Engineer: The target is the bacterial ribosome maturation factor RimP: MKNIEKNIRNLLPDGIFLLELDLKEKSSFLRLVVDGVKHVSIQDTTVITKRVKNMEEINSLFLDGYRLEVTTPGIGKKLIHSFQYKKFLFKKLEITLNSNKGNSCLDAELIDVSDHGIKINENGNLLALKYDEIFSAKPKIKF

The starting binder is: MLTVEEIADKLAEYGFGMSVVDGVLIIYYYEDEDNAIAFLYFEDEDEYEEYDAPGGMTPLEFVEYLEEQ

Co-folded model of the target and the binder:
Amino acid sequence: MKNIEKNIRNLLPDGIFLLELDLKEKSSFLRLVVDGVKHVSIQDTTVITKRVKNMEEINSLFLDGYRLEVTTPGIGKKLIHSFQYKKFLFKKLEITLNSNKGNSCLDAELIDVSDHGIKINENGNLLALKYDEIFSAKPKIKF
Amino acid sequence: MLTVEEIADKLAEYGFGMSVVDGVLIIYYYEDEDNAIAFLYFEDEDEYEEYDAPGGMTPLEFVEYLEEQ
Repeated sequence: MKNIEKNIRNLLPDGIFLLELDLKEKSSFLRLVVDGVKHVSIQDTTVITKRVKNMEEINSLFLDGYRLEVTTPGIGKKLIHSFQYKKFLFKKLEITLNSNKGNSCLDAELIDVSDHGIKINENGNLLALKYDEIFSAKPKIKF
Repeated sequence: MLTVEEIADKLAEYGFGMSVVDGVLIIYYYEDEDNAIAFLYFEDEDEYEEYDAPGGMTPLEFVEYLEEQ
């Protein structure tokens, strides 16, 4: 399991990272959740699929084959890692902040991303947040 | 005019997620944990069989709508 995860991480295209791996041996099923500094393209998923399908370590687990799912989280899922913020510049985020008595929540536009935090605009109020002040962030768009 | 792949990539730029499994492409957007807008594409049939876009739009119409905003 851990060697498979490491090997999958090493075959991902540059700028694309593994968020989740779910391997169900009895169901012959492997699910990868990936995300990137830029939005993951369908060509990226094709490359990942081919590379994973060529892994002998996985193919030896599933004598009759297996089902591979390659998934991206979409904007309705929480942003866990700093690299995920970059593609949502100038988009609205739902941000939950750390608090002693529970978490507080705000909606704001992402206006800058750096190695140590983000800058947001909450209805004209500019704020800088360090990543350790953020419990979670979830991008939203209105249709 | 746009291929399914081009539509999927454009929707990804607007933040839609995608999932590829066994020749099925699902393009989705979660409004919350239990509600999603989704388009399904089956490679063998080269068409969308199910979607839930505002106003009953096709995936192409929805891309055009988003780009006009």

Analyst: All structures and binding effects here are predicted by computation, not measured.

Engineer: What happens when the binder takes M18->P, E33->S and D44->E?

Analyst: Predicted affinity falls, and the binder can no longer be placed reliably. In the parent sequence, M18 on the first strand packs against target S41, I42 and T45 and hydrogen-bonds through its backbone to T72. Proline lacks the backbone NH used in strand pairing, making it the likeliest cause, since the other two are loop positions without lasting target contact.

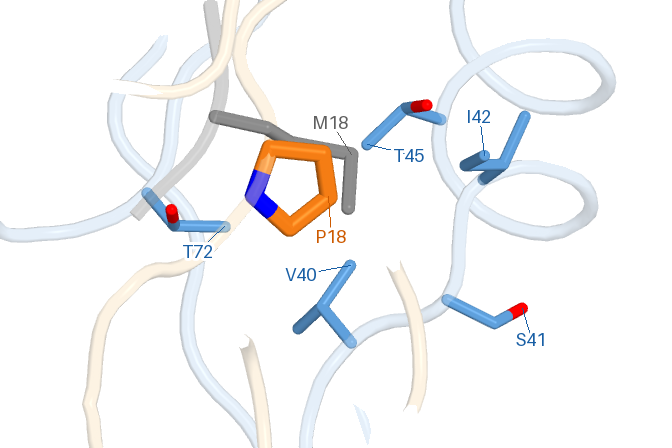
M18->P near target S41, I42, T45 and T72, with the old side chain gray, the new one orange and target residues blue. Each close-up shows one of several predicted models, with close polar atoms joined by dashes; some don't hold up in repeat predictions, and the text doesn't count them.

Engineer: And M18->A with Y65->S?

Analyst: This variant is predicted to bind worse, with no dependable binding mode. Alanine keeps the backbone NH but has little side chain to offer target I42 and T45. That loss may matter, though Y65, which grazes target F143 from the second helix, changes too.

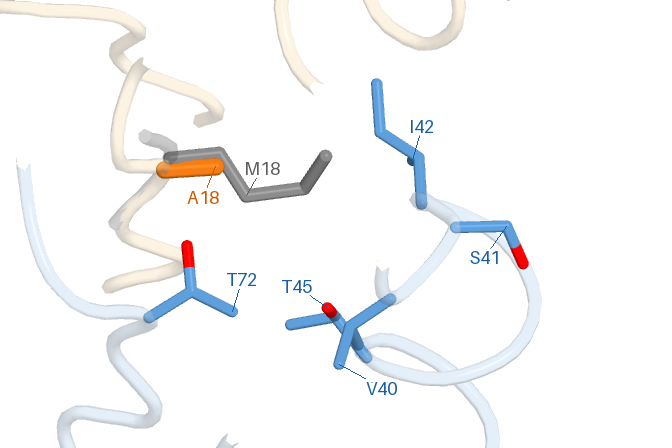
M18->A beside target V40, S41, I42, T45 and T72.

Engineer: How about D9->S with M18->D?

Analyst: Predicted affinity decreases, and the placement is again uncertain. D9 on the first helix rests on target S41 and hydrogen-bonds to the I42 backbone, while aspartate at 18 puts a charge where a nonpolar chain packed. These variants together suggest that methionine suits position 18, although none changes it alone.

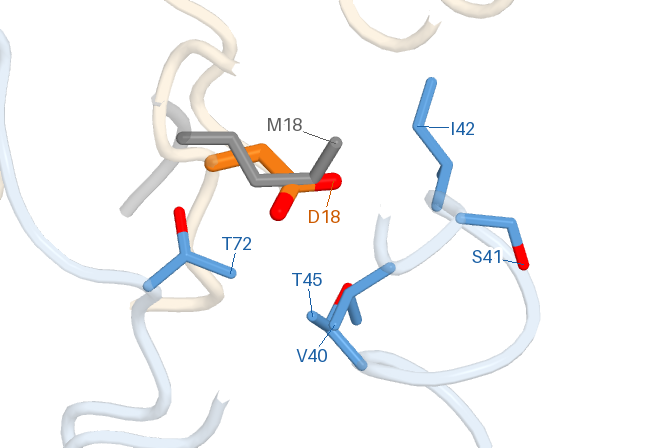
M18->D with target V40, S41, I42, T45 and T72.

Engineer: What do Y14->F and P54->R do?

Analyst: Predicted affinity stays about level, so the parent sequence stands. Y14 on the first helix packs on target I141, whereas phenylalanine only brushes I75. Loop position 54 skims target F143 with either side chain. Neither mutation builds a substantial new contact.

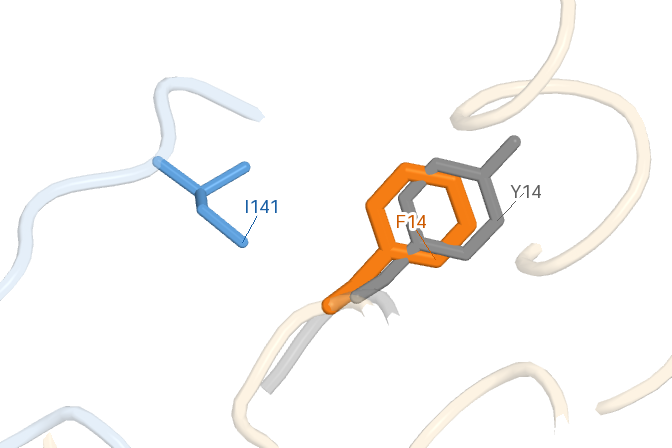
Y14->F next to target I141.

Engineer: What about F16->I and Y28->T?

Analyst: The variant is predicted to bind about as well and is not kept. Loop residue 16 moves from target F143 to I75 and I141. On the second strand, threonine loses Y28's packing on target T71 and hydrogen bond to the T72 backbone. Binder S19 lets go of target E69, but A8 reaches target I42 and Y65 bonds to the target's K142 backbone, so gains may offset losses.

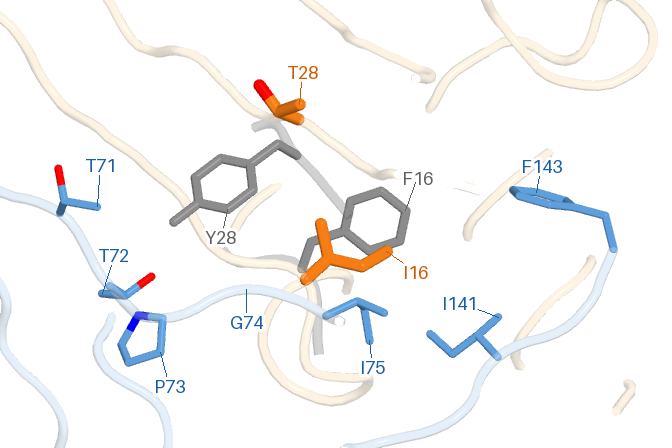
F16->I and Y28->T among target T71, T72, I75, I141 and F143.

Engineer: And D22->L alone?

Analyst: Predicted affinity is essentially unchanged, and the aspartate stays. D22, in the loop after the first strand, lies against target R67, while leucine just grazes L68. The negative charge seems dispensable in this parent sequence.

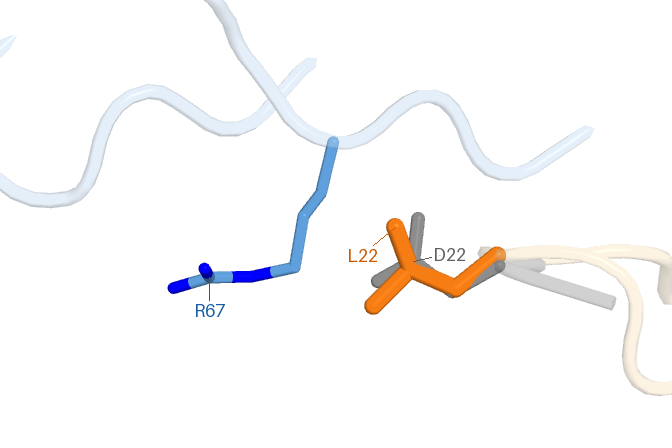
D22->L near target R67.

Engineer: How does the combination of F16->L, V21->I and E43->Q fare?

Analyst: It is predicted to bind better and becomes the parent sequence. L16 packs on target I75 instead of F143. I21, on the first strand, keeps valine's contact with target E69 but not R67, and loop residue 43 has no persistent contact either way. Binder Y28 also gains packing on target G74, and Y30 a backbone hydrogen bond with target I75. A closer fit along that target loop may explain the gain, but no single mutation can be credited.

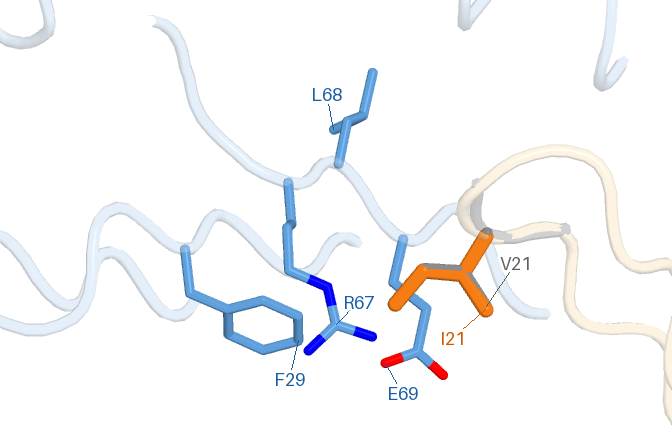
V21->I alongside target R67, L68 and E69.

Engineer: What follows from D22->K with L66->I?

Analyst: Predicted affinity drops sharply, leaving no trustworthy arrangement of the complex. In this parent sequence D22 forms a salt bridge with target R67. Leucine was tolerated there earlier, so repulsion between lysine and arginine is a more plausible cause than losing the acid. L66 only brushes target I141, but a beta-branched replacement could also disturb the second helix.

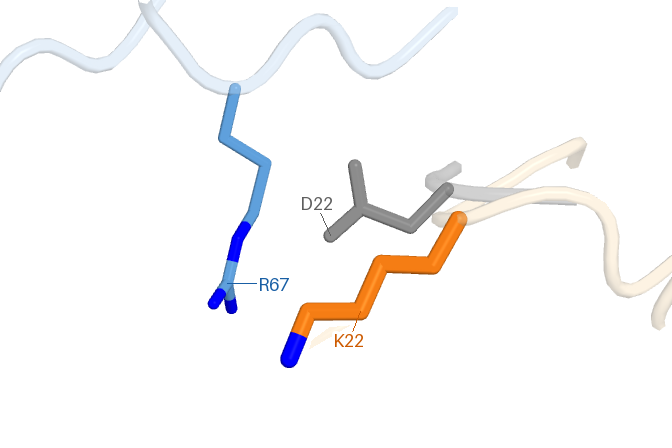
D22->K beside target R67.

Engineer: What does G17->S do by itself?

Analyst: Predicted affinity hardly moves, so glycine remains. On the first strand, G17 lightly touches target T72 through I75. Serine hydrogen-bonds to the T72 and G74 backbone, and binder M18 gains packing on target V40 and T72. However, binder Y28 and Y30 lose their hydrogen bonds to that same stretch, so the new bonds appear merely to replace old ones.

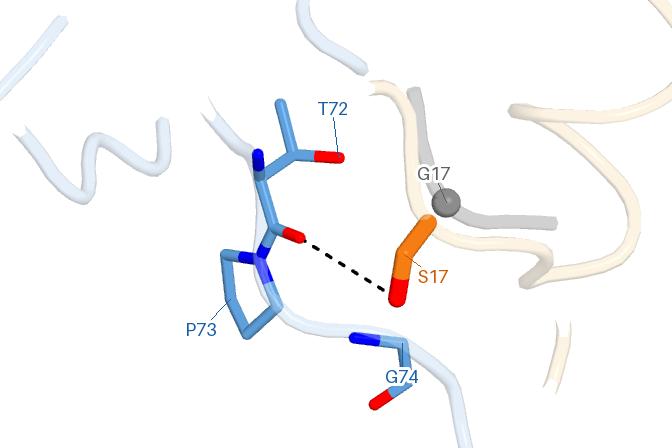
G17->S against target T72, P73 and G74.

Engineer: And G17->H together with Y65->E?

Analyst: These mutations are expected to reduce affinity greatly, and the docking becomes unreliable. Histidine may be too bulky so near the target backbone, where serine fits. Glutamate also replaces an aromatic ring that now packs on target F143, so either could be responsible.

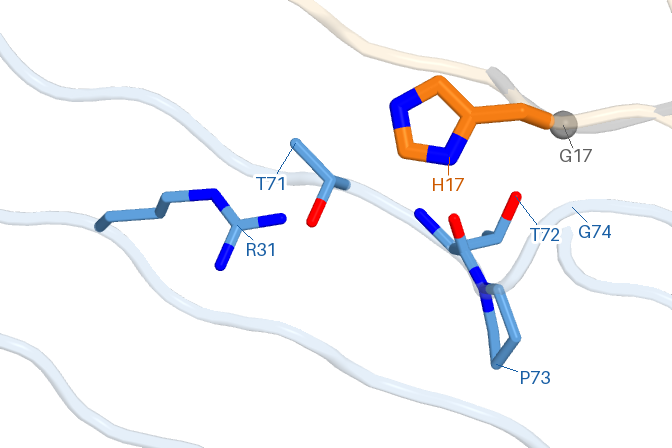
G17->H near target T71, T72, P73 and G74.

Engineer: What about G17->N, S19->F and L25->R?

Analyst: Predicted affinity is far lower, and no convincing complex emerges. S19 on the first strand hydrogen-bonds to target E69 and rests on T71, and phenylalanine cannot make that bond. Arginine brings charge to where L25, on the second strand, meets the nonpolar target I42. Asparagine may crowd position 17, but these effects cannot be separated.

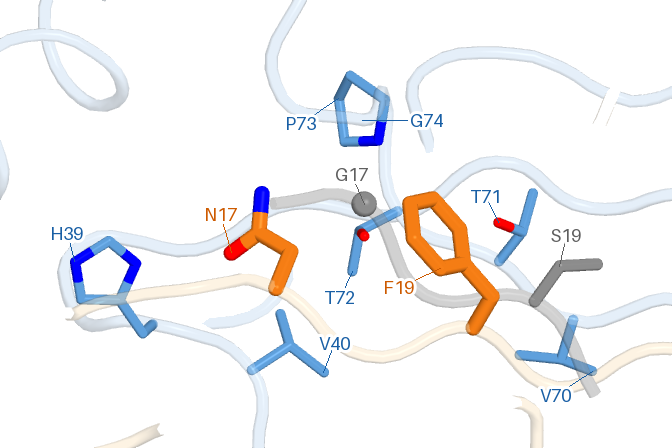
S19->F and G17->N with target V70, T71, T72, P73 and G74.

Engineer: How does A12->I fare?

Analyst: Predicted affinity rises, and the mutation is carried forward. Alanine on the first helix offers only a backbone hydrogen bond to target H39. Isoleucine keeps it and packs against H39 and I42. Binder M18 gains contact with target V40 and T45, while D9 loses target S41 and I42. The added nonpolar surface probably outweighs that loss.

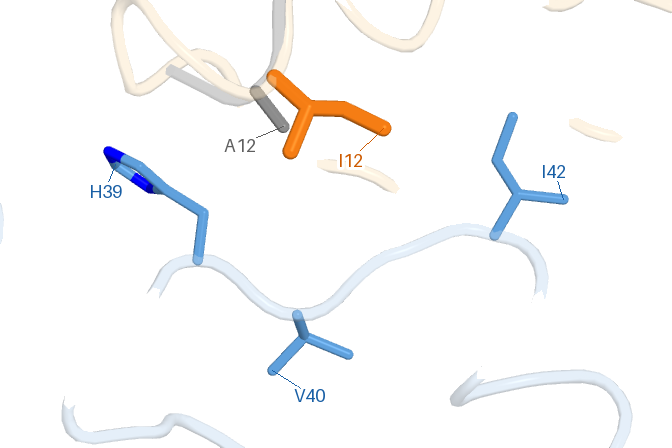
A12->I beside target H39, V40 and I42.

Engineer: And V20->F with Y48->F?

Analyst: Predicted affinity increases, and both enter the parent sequence. Position 20 on the first strand keeps its backbone pairing with target V70, and the ring reaches T49 on the target helix, where valine met T45. Binder Y28 gains a hydrogen bond to the target's P73 backbone and Y29 packs on target I75, while E13 and Y30 lose backbone bonds. Residue 48, on the fourth strand, makes no lasting target contact, so F20's longer reach is the likelier explanation, though it is not isolated.

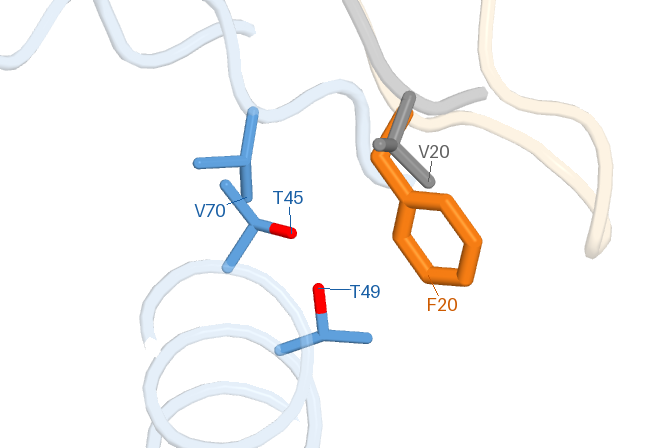
V20->F with target T45, T49 and V70.

Engineer: What comes of E31->R and I37->V?

Analyst: The pair is predicted to bind worse and is dropped. E31 on the second strand forms salt bridges with target K138 and K140, despite sitting near E94. Arginine pairs with E94 instead but faces the like charge of K140, and binder Y28, Y29 and Y30 each lose contact with the target at some point. Position 37 on the third strand still packs on target F143, which points toward the charge reversal as the cause.

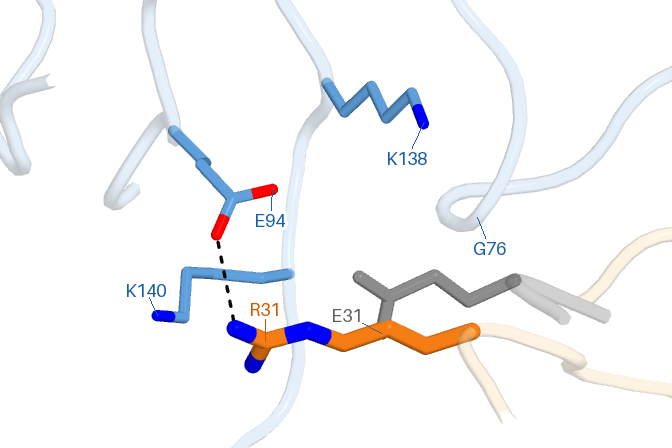
E31->R among target E94, K138 and K140.

Engineer: What about L25->A and L60->K?

Analyst: They are expected to enhance affinity and are both retained. Alanine barely reaches target I42, where leucine packed, and position 60 on the second helix has no steady target contact. Binder E5 and A8 now pack on target I42 and D9 on target S41, while M18 loses target V40, S41 and I42. The smaller residue may let the first helix settle closer, though K60 could contribute indirectly.

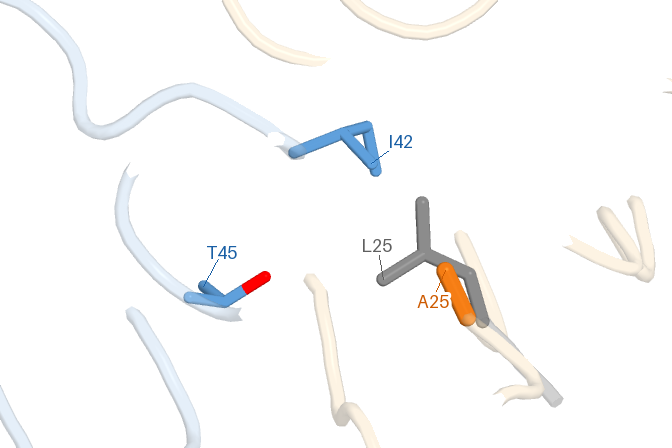
L25->A near target I42 and T45.

Engineer: And V4->P, Y14->E and Y30->P?

Analyst: Predicted affinity falls steeply, so the parent sequence stands. Position 4 stays off the target, residue 14 makes only glancing contacts before and after, and P30 newly packs on target I75. But binder Y29 loses target I75, and I37 and L66 lose target F143. Prolines in the first helix and second strand may distort the fold behind that nonpolar patch, although E14 could share the blame.

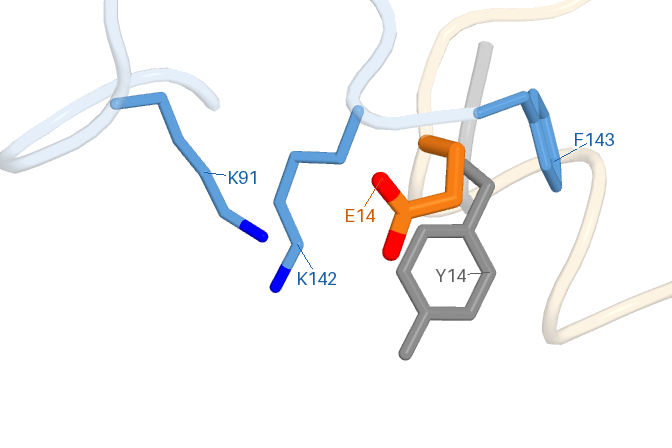
Y14->E with target K91, K142 and F143.

Engineer: Which design comes out best overall?

Analyst: It carries A12->I, F16->L, V20->F, V21->I, L25->A, E43->Q, Y48->F and L60->K, and is predicted to bind far better than the start, with a confidently modelled interface: MLTVEEIADKLIEYGLGMSFIDGVAIIYYYEDEDNAIAFLYFQDEDEFEEYDAPGGMTPKEFVEYLEEQ

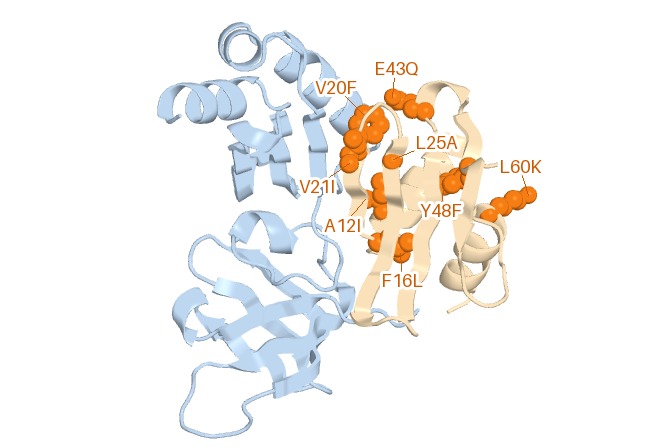
The whole final complex, with the target pale blue, the binder pale orange and side chains that differ from the start as orange spheres.

Engineer: What does this target want from a binder?

Analyst: The predictions favor backbone pairing, with binder G15, M18 and F20 bonded to target I75, T72 and V70. Along that strand they favor glycine or serine at 17, methionine at 18, and an aromatic ring at 20 against target T45 and T49. Small, polar S19 bonds to target E69, and D22 complements target R67.

Target I42 is best covered by the first helix, through E5, A8, D9 and a larger nonpolar residue at 12, apparently helped by a small one at 25. Target F143 is met by the nonpolar and aromatic side chains of binder L16, Y29, I37, F62 and L66.

The predictions argue against prolines within helices or strands, bulk at 17 or 19, shrinking or charging 18, and positive charge at 22, 25 or 31. Those cautions all come from combined mutations, so they are less certain than the predicted benefit of isoleucine at 12.